# Reshaping a minibinder against an ANR family regulator

The target was an ANR family transcriptional regulator from Leminorella grimontii, possibly a single domain of it.

Target sequence: MKTNAELSREIDYTPLGYRDCSEKEWCFRGTNDFFDTCRLALSHEKRGWYRRAIKLWEQAGVMTKSLRGKQYAINHSIRLSAALDERAKMMEVEL

Starting design, a 91-residue minibinder: SLLSDEEFRRIVRDYLRRNRRARNRLRRARSPREVARAFEEILRARARFVERVIDRASPRQRQRASELIDDLAVVALDILTSTEDRIEAAA

Structure prediction before any mutation:
């Protein structure tokens, strides 16, 4: 049985049947979109790839014109940055 | 031809209804397979909405549609993460 993380990775990120983009991007074929970028960021977090996930959240925030979407991306970026700082502190203490 | 405001609102209401139904199924999911099925419904509802508006929406309607899609994406992703955490904790 596949885990939620494995199922998320198998979801097709090539939206040939629909589009989710700004006015300028509505007709751009094959553009990854806000929803897919967020899902990819969440997947990277589950793997512990916090720096990469933070970059993906920053990209998501730029891609969307939704105020809710921008706040969502910022909140995740801040949360992960704090988590990354905490990991760095724990490594410095050496157990 | 371009969509009137009334036509656009009807299409939006249909999307909201289908998205809510799919989100409720996602919230109730008890297995990865049920999560995947509910998530496919969310994507299918979005695809239907885009198909109905993409070639007929004014610039303002396109921006509203894009914002709506992303607003609903945020809601769906919050439910997805909460549901996945619950399922993993129960396993």
């Amino acid at each position: 049985m596949k885990t939620n993380a494995e199922l998320s990775r198998e979801i097709d990120y090539t939206p040939l049947g629909y589009r989710d983009c700004s006015e300028k991007e509505w007709c751009f074929r094959g553009t990854n979109d806000f929803f897919d970028t967020c899902r990819l960021a969440l997947s990277h977090e589950k793997r512990g790839w916090y720096r990469r996930a933070i970059k993906l959240w920053e990209q998501a925030g730029v891609m969307t014109k939704s105020l809710r979407g921008k706040q969502y991306a910022i909140n995740h970026s801040i949360r992960l940055s704090a988590a990354l700082d905490e990991r760095a502190k724990m490594m410095e203490v050496e157990l | 031809s371009l969509l009137s405001d009334e036509e656009f609102r009807r299409i939006v209401r249909d999307y909201l209804r289908r998205n809510r139904r799919a989100r409720n199924r996602l919230r109730r999911a008890r297995s990865p397979r049920e999560v995947a099925r509910a998530f496919e419904e969310i994507l299918r509802a979005r695809a239907r909405f885009v198909e109905r508006v993409i070639d007929r929406a004014s610039p303002r309607q396109r921006q509203r549609a894009s914002e709506l899609i992303d607003d609903l994406a945020v809601v769906a992703l919050d439910i997805l993460t909460s549901t996945e955490d619950r399922i993993e904790a129960a396993a």

Every structure and outcome here was computed by a prediction model, with no assay behind it.

The binder engaged the target through its second and third helices. Binder Phe39, Leu43, Arg46, Ala73 and Leu77 gathered around target Phe35, while Val74 lay against target Phe34, Arg68 and Tyr72. Binder Asp70 and Asp71 hydrogen-bonded to a target loop, and Glu84 and Glu88 paired with target Lys46. This was the first working design, and all replacements were made in the binder.

## Trial 1

With leucine in place of Asp70, predicted affinity fell sharply. The third-helix aspartate had rested on target Phe34 and hydrogen-bonded to target Thr64. Leucine's side chain cannot form that bond, which may explain why the model found no reliable placement for the variant. Asp70 stayed.

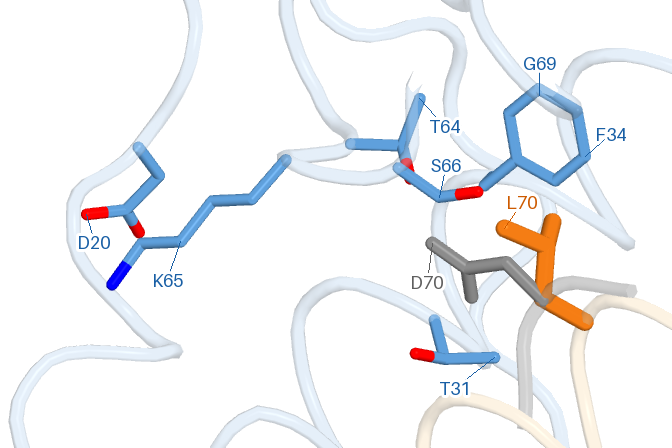
Leucine in place of Asp70 near target Phe34, Thr64 and Ser66, with the old side chain gray, the new one orange and target residues blue. Each close-up shows one of several predicted models, with close polar atoms joined by dashes; the discussion ignores those that don't recur across predictions.

## Trial 2

Tryptophan in place of Val53 left predicted binding about the same. The second-helix valine had no lasting contact, whereas the larger ring reached target Phe28. Polar contacts appeared with target Ser22 and Lys24, but binder Arg46 left target Phe35, so gains and losses may have cancelled. The replacement was dropped.

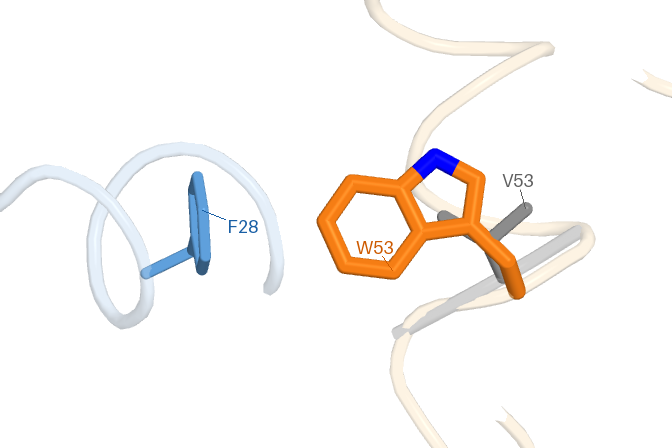
Tryptophan in place of Val53 beside target Phe28, with the old binder overlaid on the new pose.

## Trial 3

The calculation was indifferent to glutamate in place of Arg46. Arginine had formed a salt bridge with target Asp33 and leaned on Phe35; glutamate met target Thr31 in a shifted pose. Tolerance of a charge reversal suggested that the bridge was dispensable. The working design was unchanged.

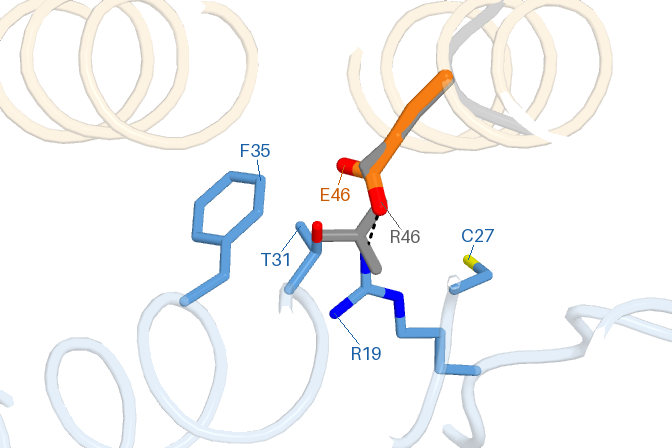
Glutamate in place of Arg46 near target Thr31 and Phe35, with the old binder overlaid on the new pose.

## Trial 4

Histidine in place of Ser1, methionine in place of Leu43, asparagine in place of Arg46 and aspartate in place of Val75 together made no clear difference to predicted affinity. Met43 kept target Phe35 and added Asn32, to which binder Asn46 hydrogen-bonded. Asp75 turned a glancing contact with target Arg68 into a salt bridge, while His1 stayed clear. Losing the target Asp33 bridge and binder Thr81's contact with target Leu42 perhaps offset these gains. None was kept.

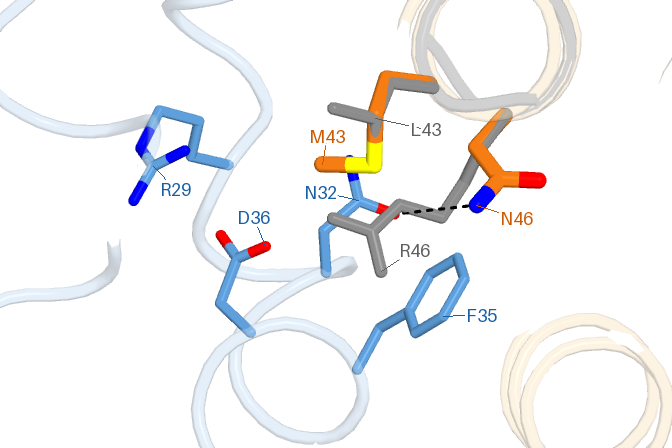
Asparagine in place of Arg46 and methionine in place of Leu43 near target Asn32 and Phe35, with the old binder overlaid on the new pose.

## Trial 5

A variant with tryptophan in place of Pro32, leucine in place of Val53, isoleucine in place of Asp55 and methionine in place of Leu77 was predicted to bind worse. Leu77 had nestled against target Phe35, Cys38 and Tyr72; methionine exchanged Cys38 for Arg39 and Leu42. Trp32 reached target Asn4 and Ser8, Leu53 met target Trp26, and Ile55 found no partner. The pose moved, bringing binder Glu84 near the like charge of target Asp12. No single cause could be separated, and the set was discarded.

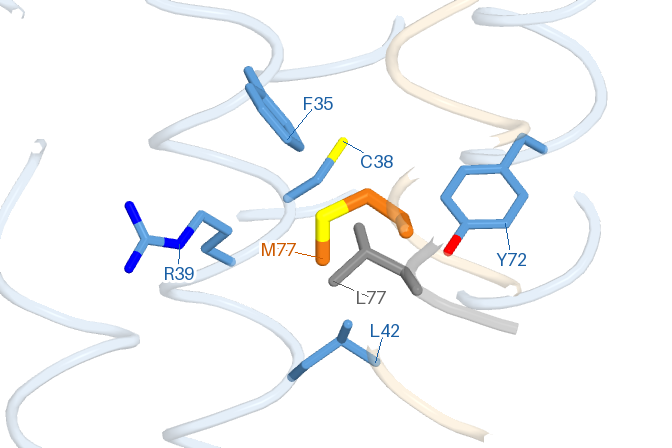
Methionine in place of Leu77 among target Phe35, Cys38, Arg39, Leu42 and Tyr72.

## Trial 6

Glutamine in place of Val35, serine in place of Glu51, phenylalanine in place of Leu77 and isoleucine in place of Glu84 made the binder less likely to bind, by the model. Phe77 kept leucine's partners and added target Arg39 and Leu42. Ile84 gave up the salt bridge to target Lys46 and touched Ser8. Gln35 met target Ile11, and Ser51 remained free. The lost bridge or extra bulk may have hurt in the shifted pose. The working design stood.

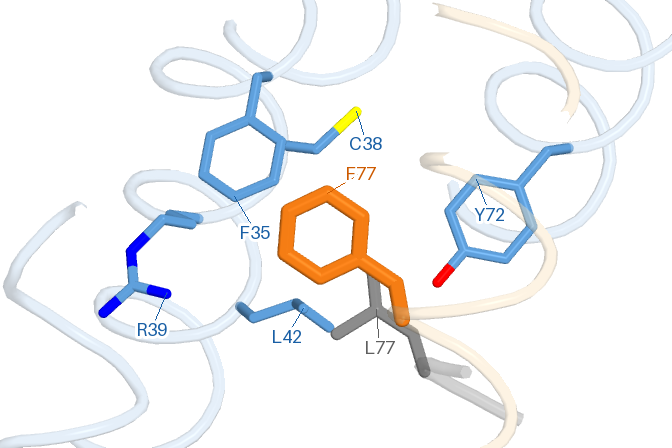
Phenylalanine in place of Leu77 among target Phe35, Cys38, Arg39, Leu42 and Tyr72.

## Trial 7

Predicted affinity held level with alanine in place of Ile54. This loop isoleucine had no persistent contact, and alanine only grazed target Phe28, so there was apparently little to lose. Ile54 was retained.

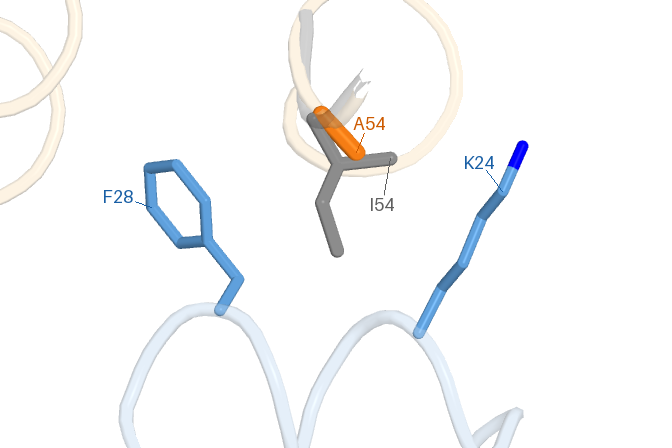
Alanine in place of Ile54 near target Lys24 and Phe28, with the old binder overlaid on the new pose.

## Trial 8

Asparagine in place of Ile69 was favored by the calculation. The third-helix isoleucine had made no regular contact, and asparagine merely brushed target Phe28, too little to explain the gain. The effect may have been indirect, since the pose shifted and binder Leu77 reached target Leu42. This variant became the working design.

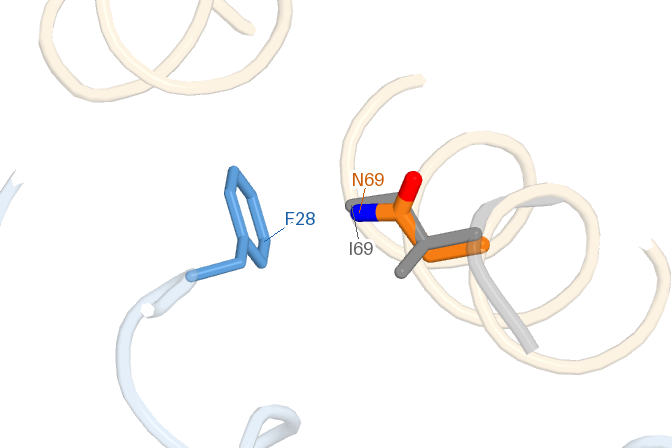
Asparagine in place of Ile69 beside target Phe28, with the old binder overlaid on the new pose.

## Trial 9

Histidine in place of Glu40, valine in place of Asn69, and tyrosine in place of both Asp70 and Asp71 caused a steep drop in predicted affinity. No dependable pose emerged. Glu40 had been free and Asn69 nearly so, but the aspartates had hydrogen-bonded to target Thr64 and Ser66. Two bulky rings plausibly disrupted that close polar fit, though neither was isolated here. All four were dropped.

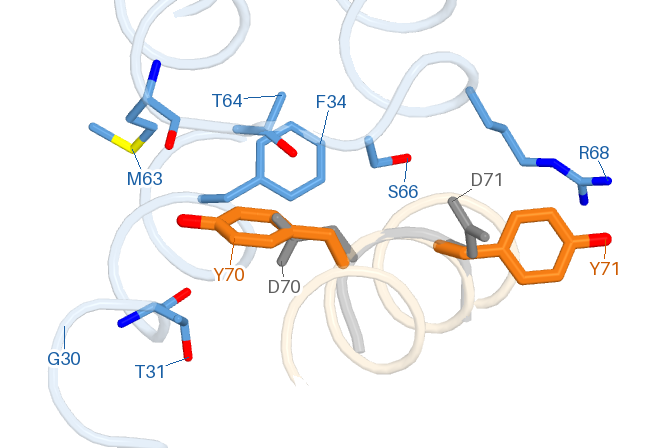
Tyrosine in place of Asp70 and Asp71 near target Phe34, Thr64 and Ser66, with the variant overlaid on the earlier design's pose.

## Trial 10

The calculation strongly disfavored alanine in place of Arg46, proline in place of Gln63, phenylalanine in place of Asp71 and methionine in place of Glu88. Ala46 lost target Phe35, and Pro63 lost a faint contact with target Lys65. Phe71 leaned on target Arg68 instead of bonding to Ser66, while Met88 reached target Asn4. The pose moved, and either the missing hydrogen bond or proline's strain on the third helix could have contributed. Nothing carried forward.

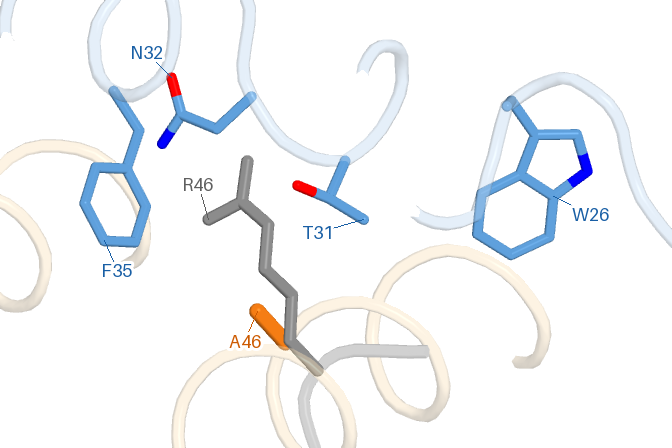
Alanine in place of Arg46 near target Thr31, Asn32 and Phe35.

## Trial 11

With only tyrosine in place of Asp71, the binder was predicted to bind worse. The ring lay against target Arg68, and the hydrogen bond to target Ser66 disappeared. A new salt bridge from binder Asp78 to target Arg68 did not compensate, suggesting that the loop suited a small hydrogen-bond acceptor. Asp71 stayed.

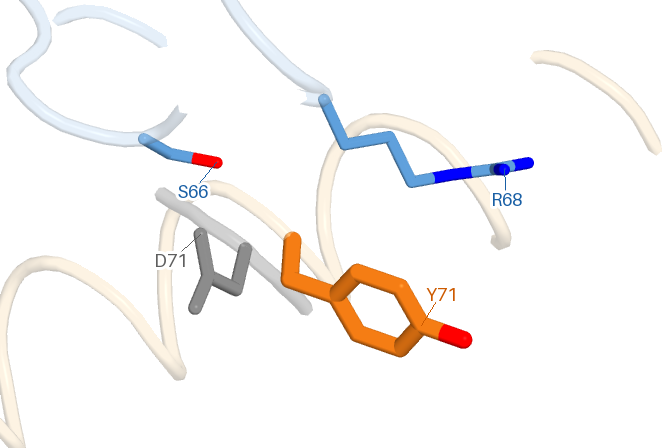
Tyrosine in place of Asp71 beside target Ser66 and Arg68.

## Trial 12

Tyrosine in place of Arg62, phenylalanine in place of Ala73, glutamine in place of Val75 and methionine in place of Thr81 left the binder far less likely to bind, by the model. The original residues had touched target Phe28, the Phe34 and Phe35 pair, Arg68 (lightly) and Leu42, respectively. The variant could not be placed with confidence. Crowding a ring into alanine's space was one possible cause. The set was rejected.

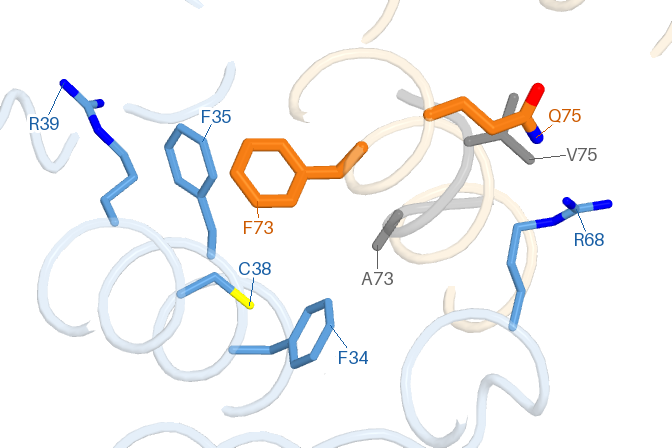
Phenylalanine in place of Ala73 and glutamine in place of Val75 near target Phe34, Phe35 and Arg68.

## Trial 13

Histidine in place of Glu40, on its own, scarcely moved predicted affinity. Neither side chain held a target contact, although binder Pro32 and Val35 gained contacts near the target's N-terminus. The drop in trial 9 therefore probably came from the other replacements. Glu40 was kept.

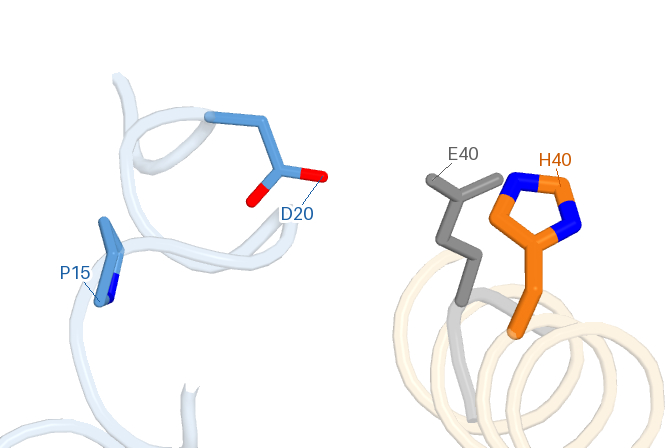
Histidine in place of Glu40 near target Pro15 and Asp20.

## Trial 14

Glutamine in place of Arg62 was neither favored nor disfavored. Arginine had rested on target Phe28, while the shorter glutamine reached nothing. As the pose shifted, binder Ile54 met target Trp26, perhaps making up the loss. The working design kept Arg62.

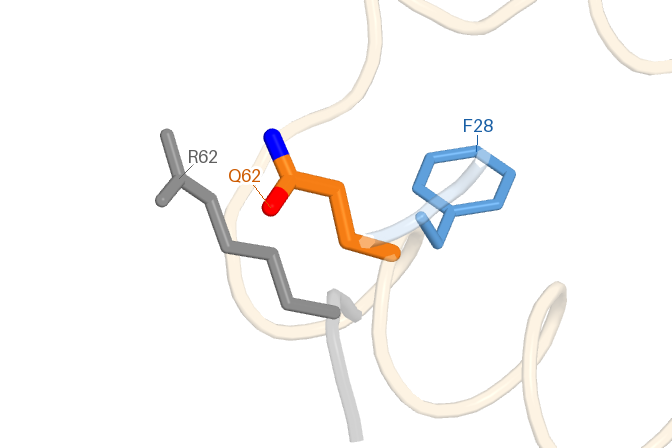
Glutamine in place of Arg62 beside target Phe28.

## Trial 15

With lysine in place of Leu43, asparagine in place of Arg46, histidine in place of Ala47 and isoleucine in place of Asn69, predicted affinity rose. Lys43 preserved leucine's contact with target Phe35, added Asn32 and formed a salt bridge with Asp36, despite lying near the positive Arg39. Asn46 left target Phe35 and hydrogen-bonded to Asn32. His47 also bonded to target Asn32 and lay against Phe28 and Thr31, where alanine had touched nothing. The restored Ile69 only skimmed target Thr31.

The second helix's new polar network plausibly helped in the shifted pose, but no replacement could be credited alone; Asn46 had made the same bond in trial 4 without a net gain. All four entered the working design.

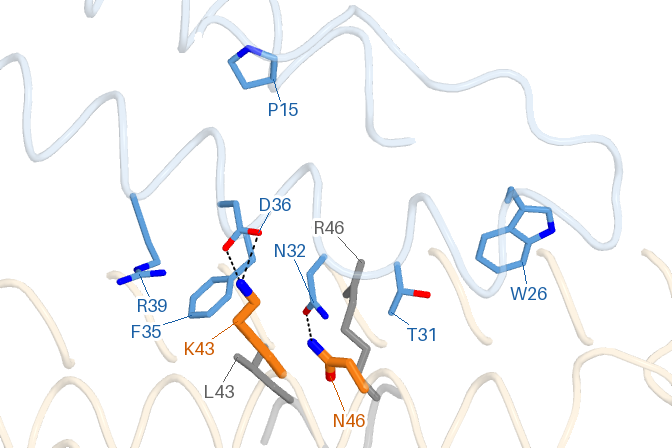
Lysine in place of Leu43 and asparagine in place of Arg46 near target Asn32, Phe35, Asp36 and Arg39.

## Trial 16

Glutamine in place of Glu51 was predicted to bind about equally well. Glutamate had lain against target Phe28, and glutamine touched it more lightly, so neither the charge nor the closer contact seemed important. Glu51 remained.

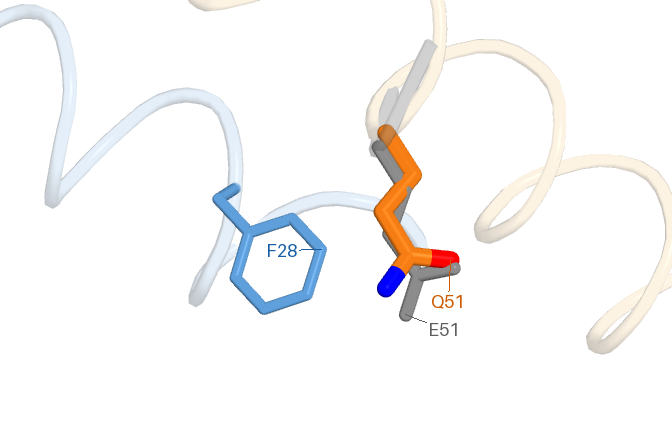
Glutamine in place of Glu51 beside target Phe28.

## What the predictions favored

The best design came from trial 15. It had a confidently modelled interface and was predicted to bind better than the start, from which it differed by Lys43, Asn46 and His47.

Final design: SLLSDEEFRRIVRDYLRRNRRARNRLRRARSPREVARAFEEIKRANHRFVERVIDRASPRQRQRASELIDDLAVVALDILTSTEDRIEAAA

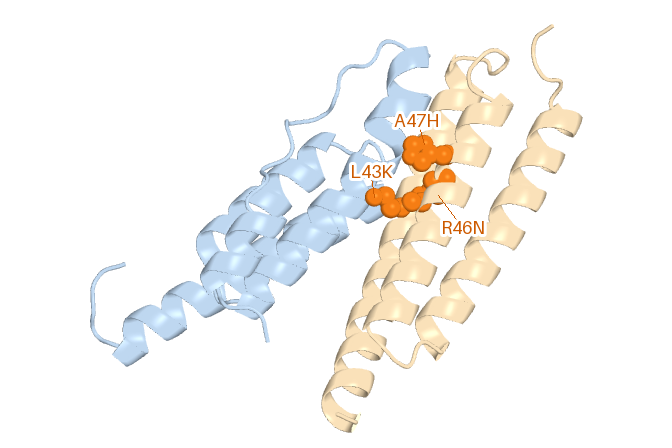
The final complex, with the target pale blue, the binder pale orange and side chains differing from the start as orange spheres.

The predictions favored a hydrophobic core of binder Phe39, Ile42, Ala73, Val74 and Leu77 over the patch formed by target Phe34, Phe35 and Tyr72. Larger residues at 73 or 77 appeared only in disfavored combinations, a reason for caution rather than proof against them.

Around that core, the model preferred polar partners. Binder Lys43, facing target Asp36, was favored as a group with Asn46 and His47, both bonding to target Asn32. Acidic Glu84 and Glu88 complemented target Lys46, though neither was tested alone. Binder positions 40, 51, 53, 54 and 62 tolerated their single replacements, and the preference for asparagine at 69 was shown only before the second helix changed.

The clearest predicted requirement was for small hydrogen-bond acceptors at binder positions 70 and 71, facing target Thr64 and Ser66. The calculations favored keeping both aspartates and avoiding bulky hydrophobic or aromatic side chains there.